# Design review: a helical minibinder against a bacterial YlxR family protein

The covered surface of this bacterial YlxR family protein runs from a short strand and neighbouring cysteine-bearing loops, across adjoining helices, to the C-terminal tail. A 77-residue minibinder lies against it through its second and third helices. Every structure here, and every gain, loss or tie, is computed rather than measured.

Target: MTEQGTHTKRQRTCISCGVTTDKATLMRIVRTPKGTPEFDAGGRAAGRGAYVCSSECFAAAMKKKKLDRALKTTLDSDDYERIAACVASYEREVRE

Starting binder: SRIMRKLRRIIRKNRRMARALRRGEFSRRIRREARELIRESHRAIHKYAKMKKYKKLAQEVMNNLNIVINLYRANAQ

In silico complex, binder last:
């Protein structure tokens, strides 16, 4: 079978809306080896990851605790506030 | 349906934007239009991708949006 770009790209599914696409266009939240939940702007951080496609999907995942389930850890309000700020900043950069 | 027509229109907008970006068009107007289209596309995906009737078209919106985002980044370097 002839190779195509989509066959060589790593695909991931948004935990909120369920669409699947190239992971480079999704936002990644990771549980680091230290156990700390972080926004992973570069997409390369070590640890268990969860993906969302937009700030709207992130907000829905937060309300429904989908990040806690996907990362297999408990996120507190400070974790959510910290990561939400990163998500907002990341989307602003694309808009600029 | 009206929602199906909306999703198909967003797909067409993304295809047109992709063609412009492939040609290297990256004026202030094009950048503004691309950012607006990205927001519109994300909002539609978020709203409709979980609904069984619209999931296939919402996925197609995302596929075309992915191309636009990659081309936008390539032009913005």
């Amino acid at each position: 079978m002839t190779e195509q770009g989509t066959h060589t790209k790593r695909q991931r599914t948004c935990i909120s809306c369920g669409v699947t696409t190239d992971k480079a266009t999704l936002m990644r939240i990771v549980r680091t080896p230290k156990g700390t939940p972080e926004f992973d702007a570069g997409g390369r951080a070590a640890g268990r990851g969860a993906y969302v496609c937009s700030s709207e999907c992130f907000a829905a995942a937060m309300k429904k605790k989908k990040l806690d389930r996907a990362l297999k850890t408990t996120l507190d309000s400070d974790d959510y506030e910290r990561i939400a700020a990163c998500v907002a900043s990341y989307e602003r950069e694309v808009r600029e | 349906s009206r929602i199906m027509r909306k999703l198909r229109r967003i797909i067409r907008k993304n295809r047109r934007m992709a063609r412009a970006l492939r040609r290297g068009e990256f004026s202030r107007r094009i950048r503004r239009e691309a950012r607006e289209l990205i927001r519109e596309s994300h909002r539609a995906i978020h709203k409709y991708a979980k609904m069984k009737k619209y999931k296939k078209l919402a996925q197609e919106v995302m596929n075309n949006l992915n191309i636009v985002i990659n081309l936008y980044r390539a032009n913005a370097q």

Each round mutates the binder in the best design so far and compares the two.

## The target's strand and the helix beside it

Round 1 puts histidine in place of Gln59, a helix 3 residue that rests against target Val19 and Thr20 and hydrogen-bonds to the Thr20 backbone. The binder is predicted to attach far less firmly. It has no reliable placement, perhaps because a rigid ring cannot reproduce that bond.

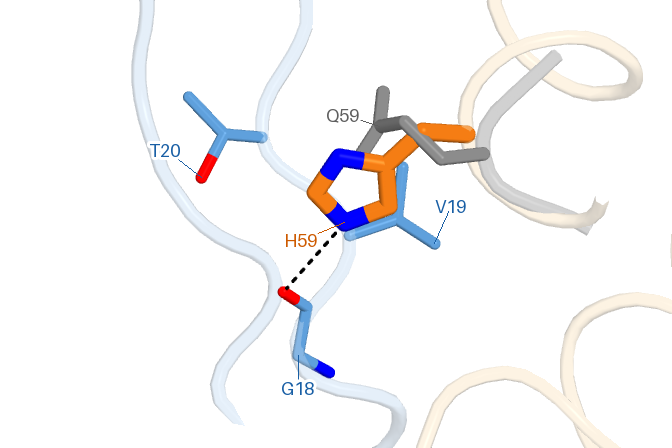
Histidine (orange) in place of binder Gln59 (gray), with target Gly18, Val19 and Thr20 (blue). The close-ups each come from a single predicted structure, whose polar contacts are dashed; the text follows the consensus of the predictions, so the two can differ.

Round 2 tries tyrosine in place of Met62, which lies against target Val19 and Thr21. The computed verdict is strongly detrimental. No dependable complex emerges; a bulky ring may not fit where flexible methionine does.

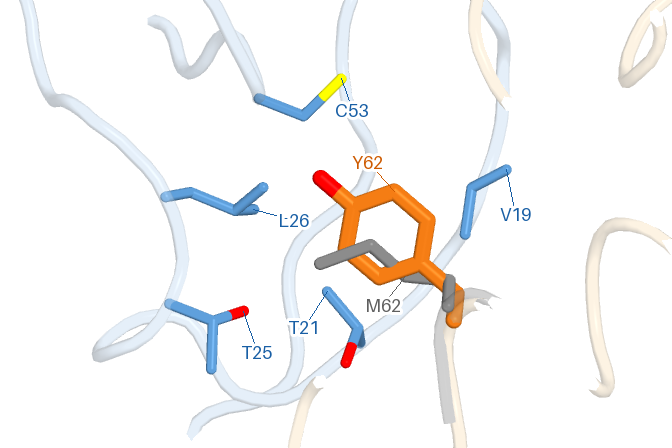
Tyrosine in place of Met62, near target Val19, Thr21 and Cys53.

Round 3 places serine in place of Ile69, which contacts target Thr25. This binder likely ranks far below the best design so far. Its position becomes uncertain, possibly because serine offers less nonpolar surface and supports the helix less well.

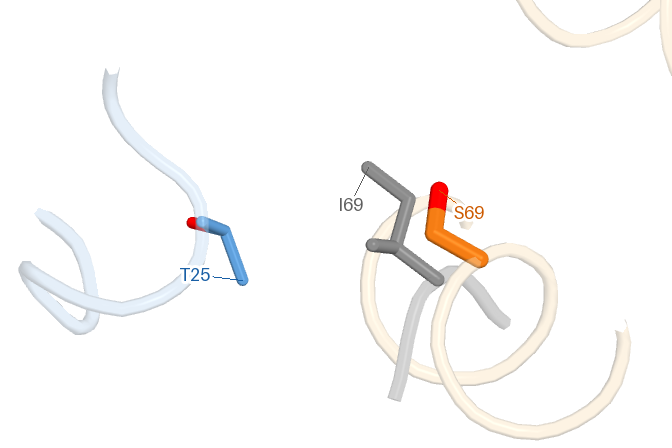
Serine in place of Ile69, beside target Thr25.

Round 4 returns to the Thr20 backbone bond, with serine in place of Gln59. In the model, this seems to hurt binding badly. The binder cannot be placed with confidence; serine can hydrogen-bond but is probably too short.

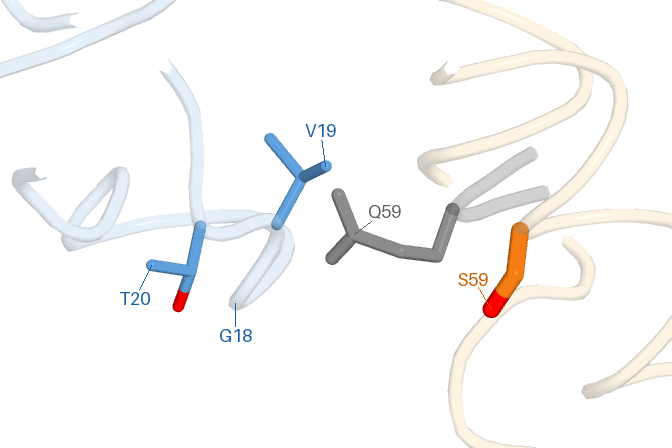
Serine in place of Gln59, near target Val19 and Thr20.

Round 5 tests isoleucine in place of Gln59, against the same strand. It renders the binder much less potent in prediction. No trustworthy arrangement results, and isoleucine's side chain cannot hydrogen-bond at all.

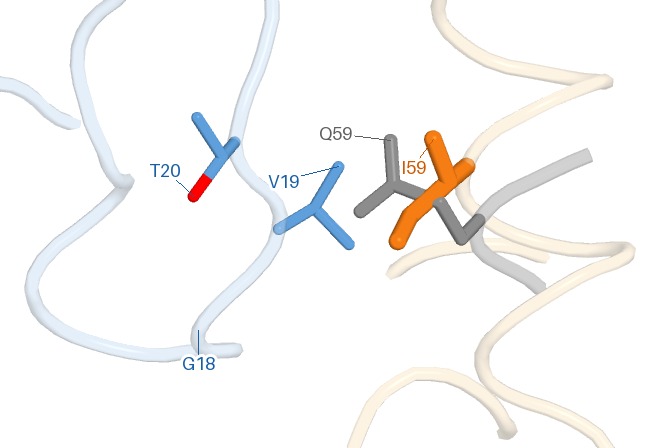
Isoleucine in place of Gln59, near target Val19 and Thr20.

Round 6 sets tyrosine in place of Gln59, again facing target Val19 and Thr20. It probably impairs predicted binding severely. Placement is again unresolved. Small, nonpolar and aromatic replacements all fare poorly, suggesting that the strand needs glutamine's combination of reach and amide chemistry.

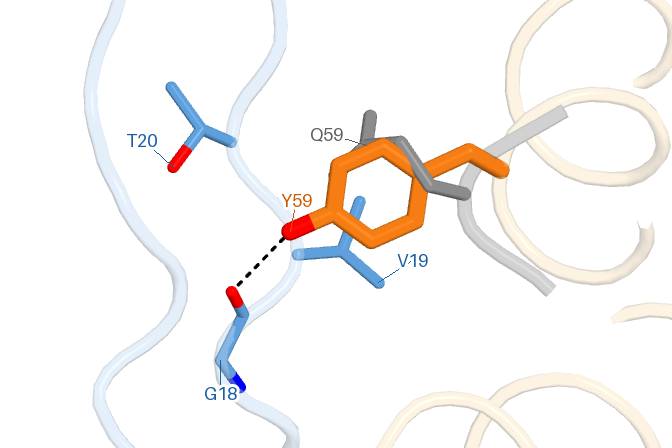
Tyrosine in place of Gln59, near target Val19 and Thr20.

## Around the target's Cys17 and Thr25

Round 7 puts methionine in place of Ala49, which sits on helix 2 against target Cys17. The binder is expected to attach less firmly. Methionine adds contact with target Gly18 and Val19, and binder Lys50 bonds to the target's Ser16 backbone, but binder Gln59 loses Val19. The larger side chain may crowd its neighbour off the strand.

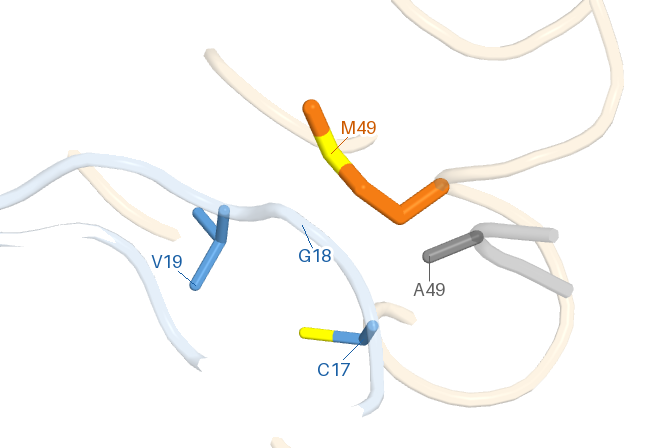
Methionine in place of Ala49, near target Cys17, Gly18 and Val19.

Round 8 tries histidine in place of Asn70, a helix 3 residue that only grazes target Lys9, Asp22 and Thr25. The computed verdict is beneficial. Histidine hydrogen-bonds to Asp22 and rests against Thr25, while binder Met62 reaches target Cys53 and binder Asn66 bonds to target Thr21. The larger polar side chain plausibly closes a gap. His70 is carried forward.

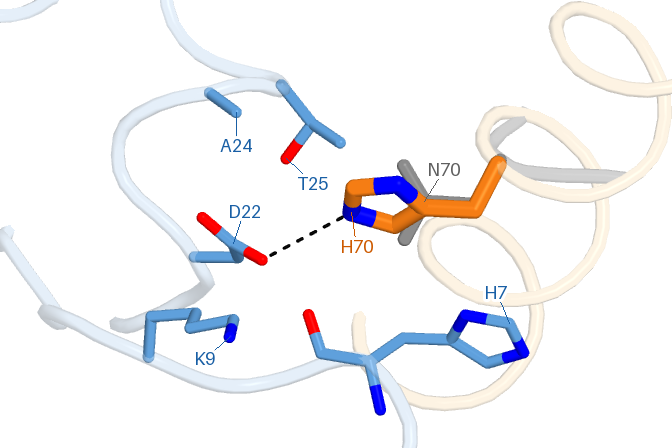
Histidine in place of Asn70, near target Asp22, Ala24 and Thr25.

## Along the binder's third helix

Round 9 introduces proline in place of Lys52, at the start of helix 3 and without lasting target contact. This binder likely ranks far below the best design so far. Proline makes no lasting contact either, but binder Lys55 loses a hydrogen bond to the target's Gly18 backbone. Its constrained backbone may reshape the junction between helices.

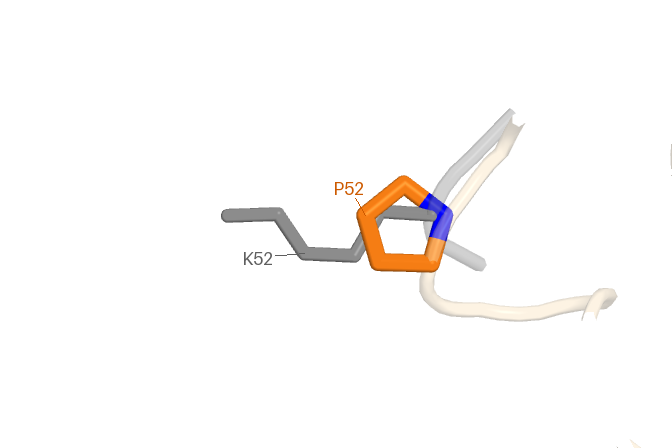
Proline in place of Lys52, with no target residue close enough to draw.

Round 10 puts glutamate in place of Arg73, which now bonds to the backbones of target Ala24 and Arg95 and lies against the like-charged Arg95 side chain. The mutation seems to hurt modelled binding greatly. No credible complex forms. Although its charge complements Arg95, glutamate is shorter and cannot donate hydrogen bonds to backbone carbonyls, which may explain the loss.

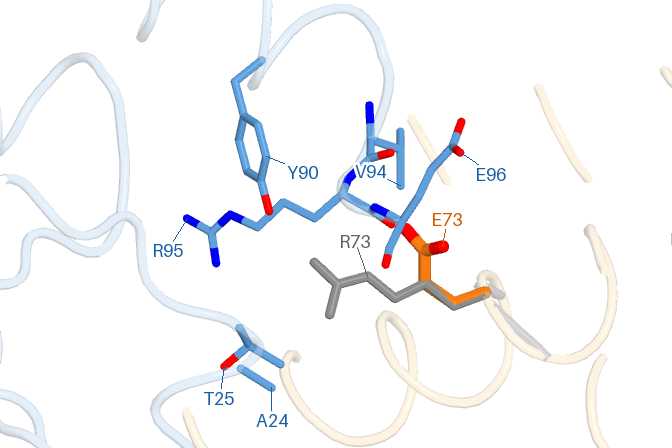
Glutamate in place of Arg73, laid onto the earlier design's pose near target Ala24, Tyr90 and Arg95.

Round 11 tests serine in place of Asn66, which hydrogen-bonds to target Thr21 and Thr25. It renders the binder more potent in prediction. Serine keeps only the Thr21 bond, and binder Met62 loses target Cys53, so the contacts do not explain the gain. Ser66 joins His70 in the best design so far.

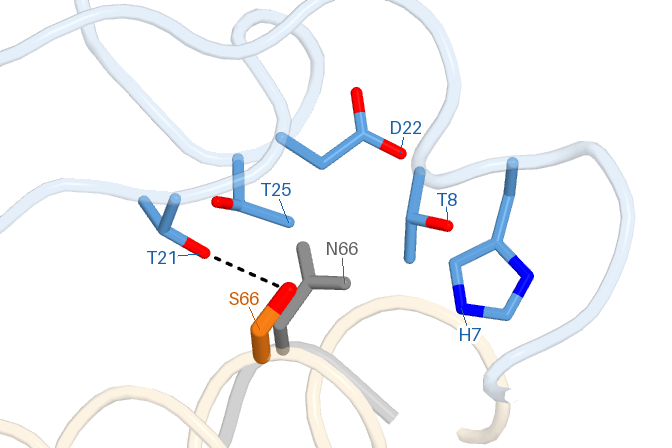
Serine in place of Asn66, near target Thr21, Asp22 and Thr25.

## The target's Glu56 helix and positions off the interface

Round 12 tries serine in place of His46, which lies on helix 2 against target Glu56 and Cys57. It probably weakens predicted binding sharply. Serine only brushes these residues and Cys17, and a new contact between binder Arg43 and Glu56 does not compensate. The ring apparently fills space that serine leaves empty.

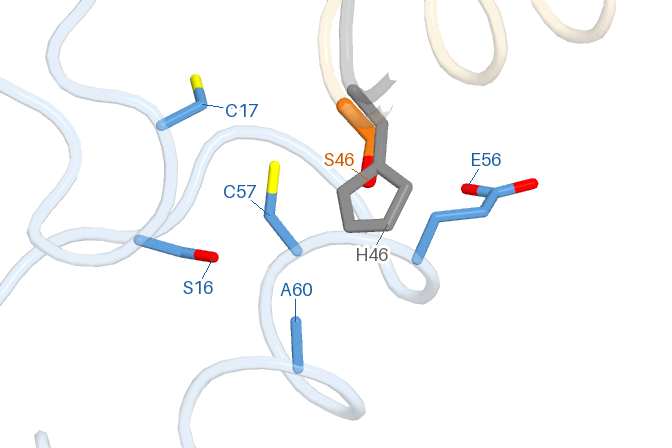
Serine in place of His46, near target Cys17, Glu56 and Cys57.

Round 13 puts lysine in place of Ala20, on helix 1 and clear of the target. The binder is expected to attach about as firmly as before. Lysine also stays clear, which likely explains the tie. Ala20 remains.

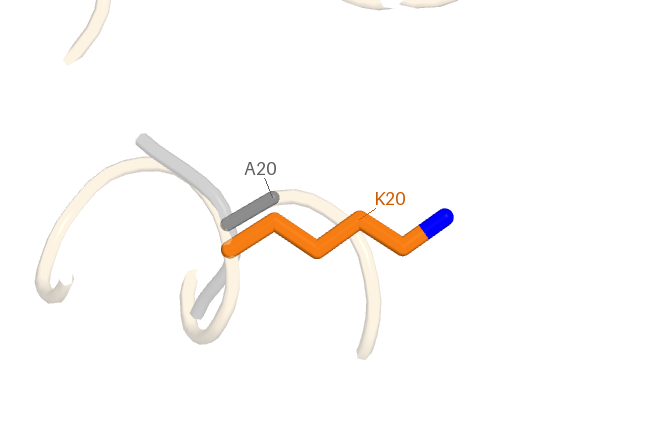
Lysine in place of Ala20, with no target residue close enough to draw.

Round 14 introduces proline in place of Ile67, a helix 3 residue with no persistent target contact. The computed verdict is beneficial. Proline has no such contact either, but the interface shifts. Binder Ile38 meets target Val94 and Arg95. Binder Arg39 takes over the Arg95 backbone bond from binder Arg35, and its charge moves away from Arg95's. Ser66 loses its bond to target Thr21. Proline usually disrupts helices, but a bend here may seat the binder better. Pro67 is carried forward.

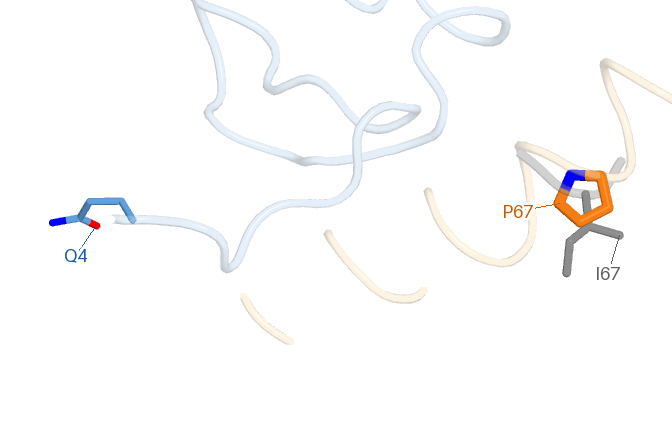
Proline in place of Ile67, with target Gln4.

## The target's C-terminal end

Round 15 tests alanine in place of Arg73, which now leans on target Tyr90 and Val94. This binder likely ranks below the best design so far. Alanine cannot reach the target. Binder Ile38 also loses Val94, and binder Arg39 its bond to target Arg95. Together with the glutamate result, this suggests that arginine's length helps hold this end in position.

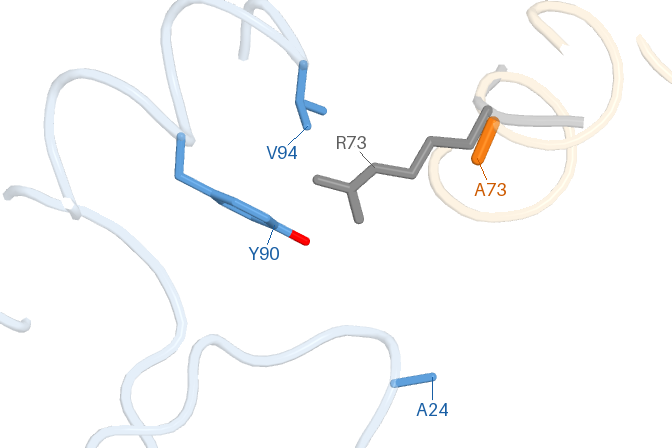
Alanine in place of Arg73, near target Ala24, Tyr90 and Val94.

Round 16 tries glutamine in place of Arg35, a helix 2 residue against target Val94, Arg95 and Glu96. It seems not to matter for modelled binding. Glutamine keeps those contacts and adds a bond to the Glu96 backbone, so positive charge appears dispensable here. Arg35 stays.

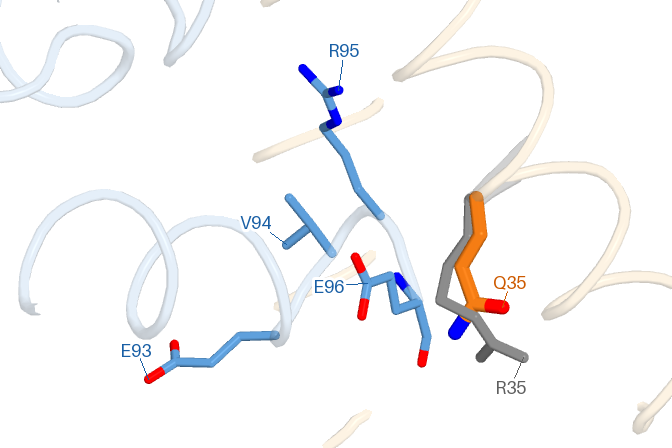
Glutamine in place of Arg35, near target Val94, Arg95 and Glu96.

Round 17 puts histidine in place of Arg39, which lies along target Arg95 and bonds to its backbone. It renders the binder less potent in prediction. Histidine only skims target Glu91. Binder Ile38 and His42 lose Arg95, and binder Arg43 loses its salt bridge to target Glu56, although binder Arg73 regains the target's Ala24 backbone. Histidine is probably too short to hold the tail.

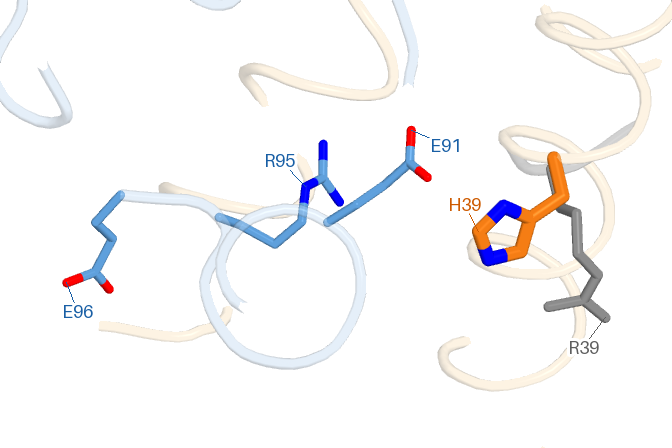
Histidine in place of Arg39, near target Glu91, Arg95 and Glu96.

## What the target wants

The best design overall carries Ser66, Pro67 and His70. Its modelled interface is confident, and it is predicted to bind far better than the starting binder.

Final binder: SRIMRKLRRIIRKNRRMARALRRGEFSRRIRREARELIRESHRAIHKYAKMKKYKKLAQEVMNNLSPVIHLYRANAQ

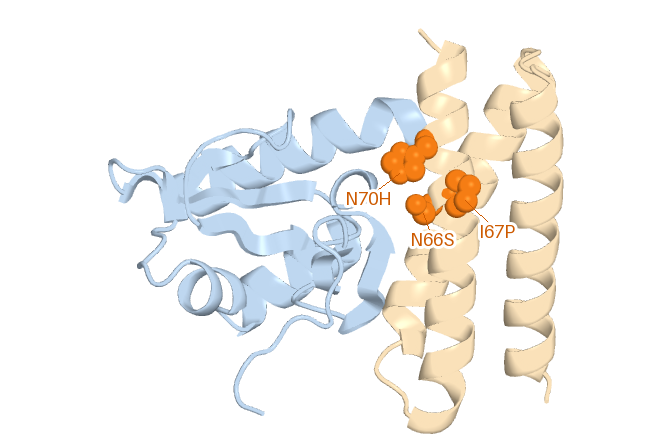
The final complex, with the target pale blue, the binder pale orange and side chains that differ from the start as orange spheres.

Along the target's strand, the predictions favor glutamine at binder position 59 to reach the Thr20 backbone, flexible methionine at 62 against Val19 and Thr21, and small alanine at 49 against Cys17. They favor histidine's bulk at 46, over target Glu56 and Cys57. Binder His42, never varied, bonds to the target's Cys53 backbone and Arg95.

Around target Thr25, they favor small polar serine at binder position 66 and histidine at 70, both hydrogen-bonded to it in the final model. Isoleucine is preferred to serine at 69, and proline at 67 appears to help indirectly.

At the target's C-terminal end, they favor long arginines at binder positions 39 and 73, against Arg95 and against Tyr90 and Val94 respectively, while position 35 also accepts glutamine.

The predictions argue against replacing Gln59, adding bulk at 49 or 62, shortening 39, 46, 69 or 73, and placing proline at 52. Neither extra contacts nor complementary charge alone ensures better predicted binding.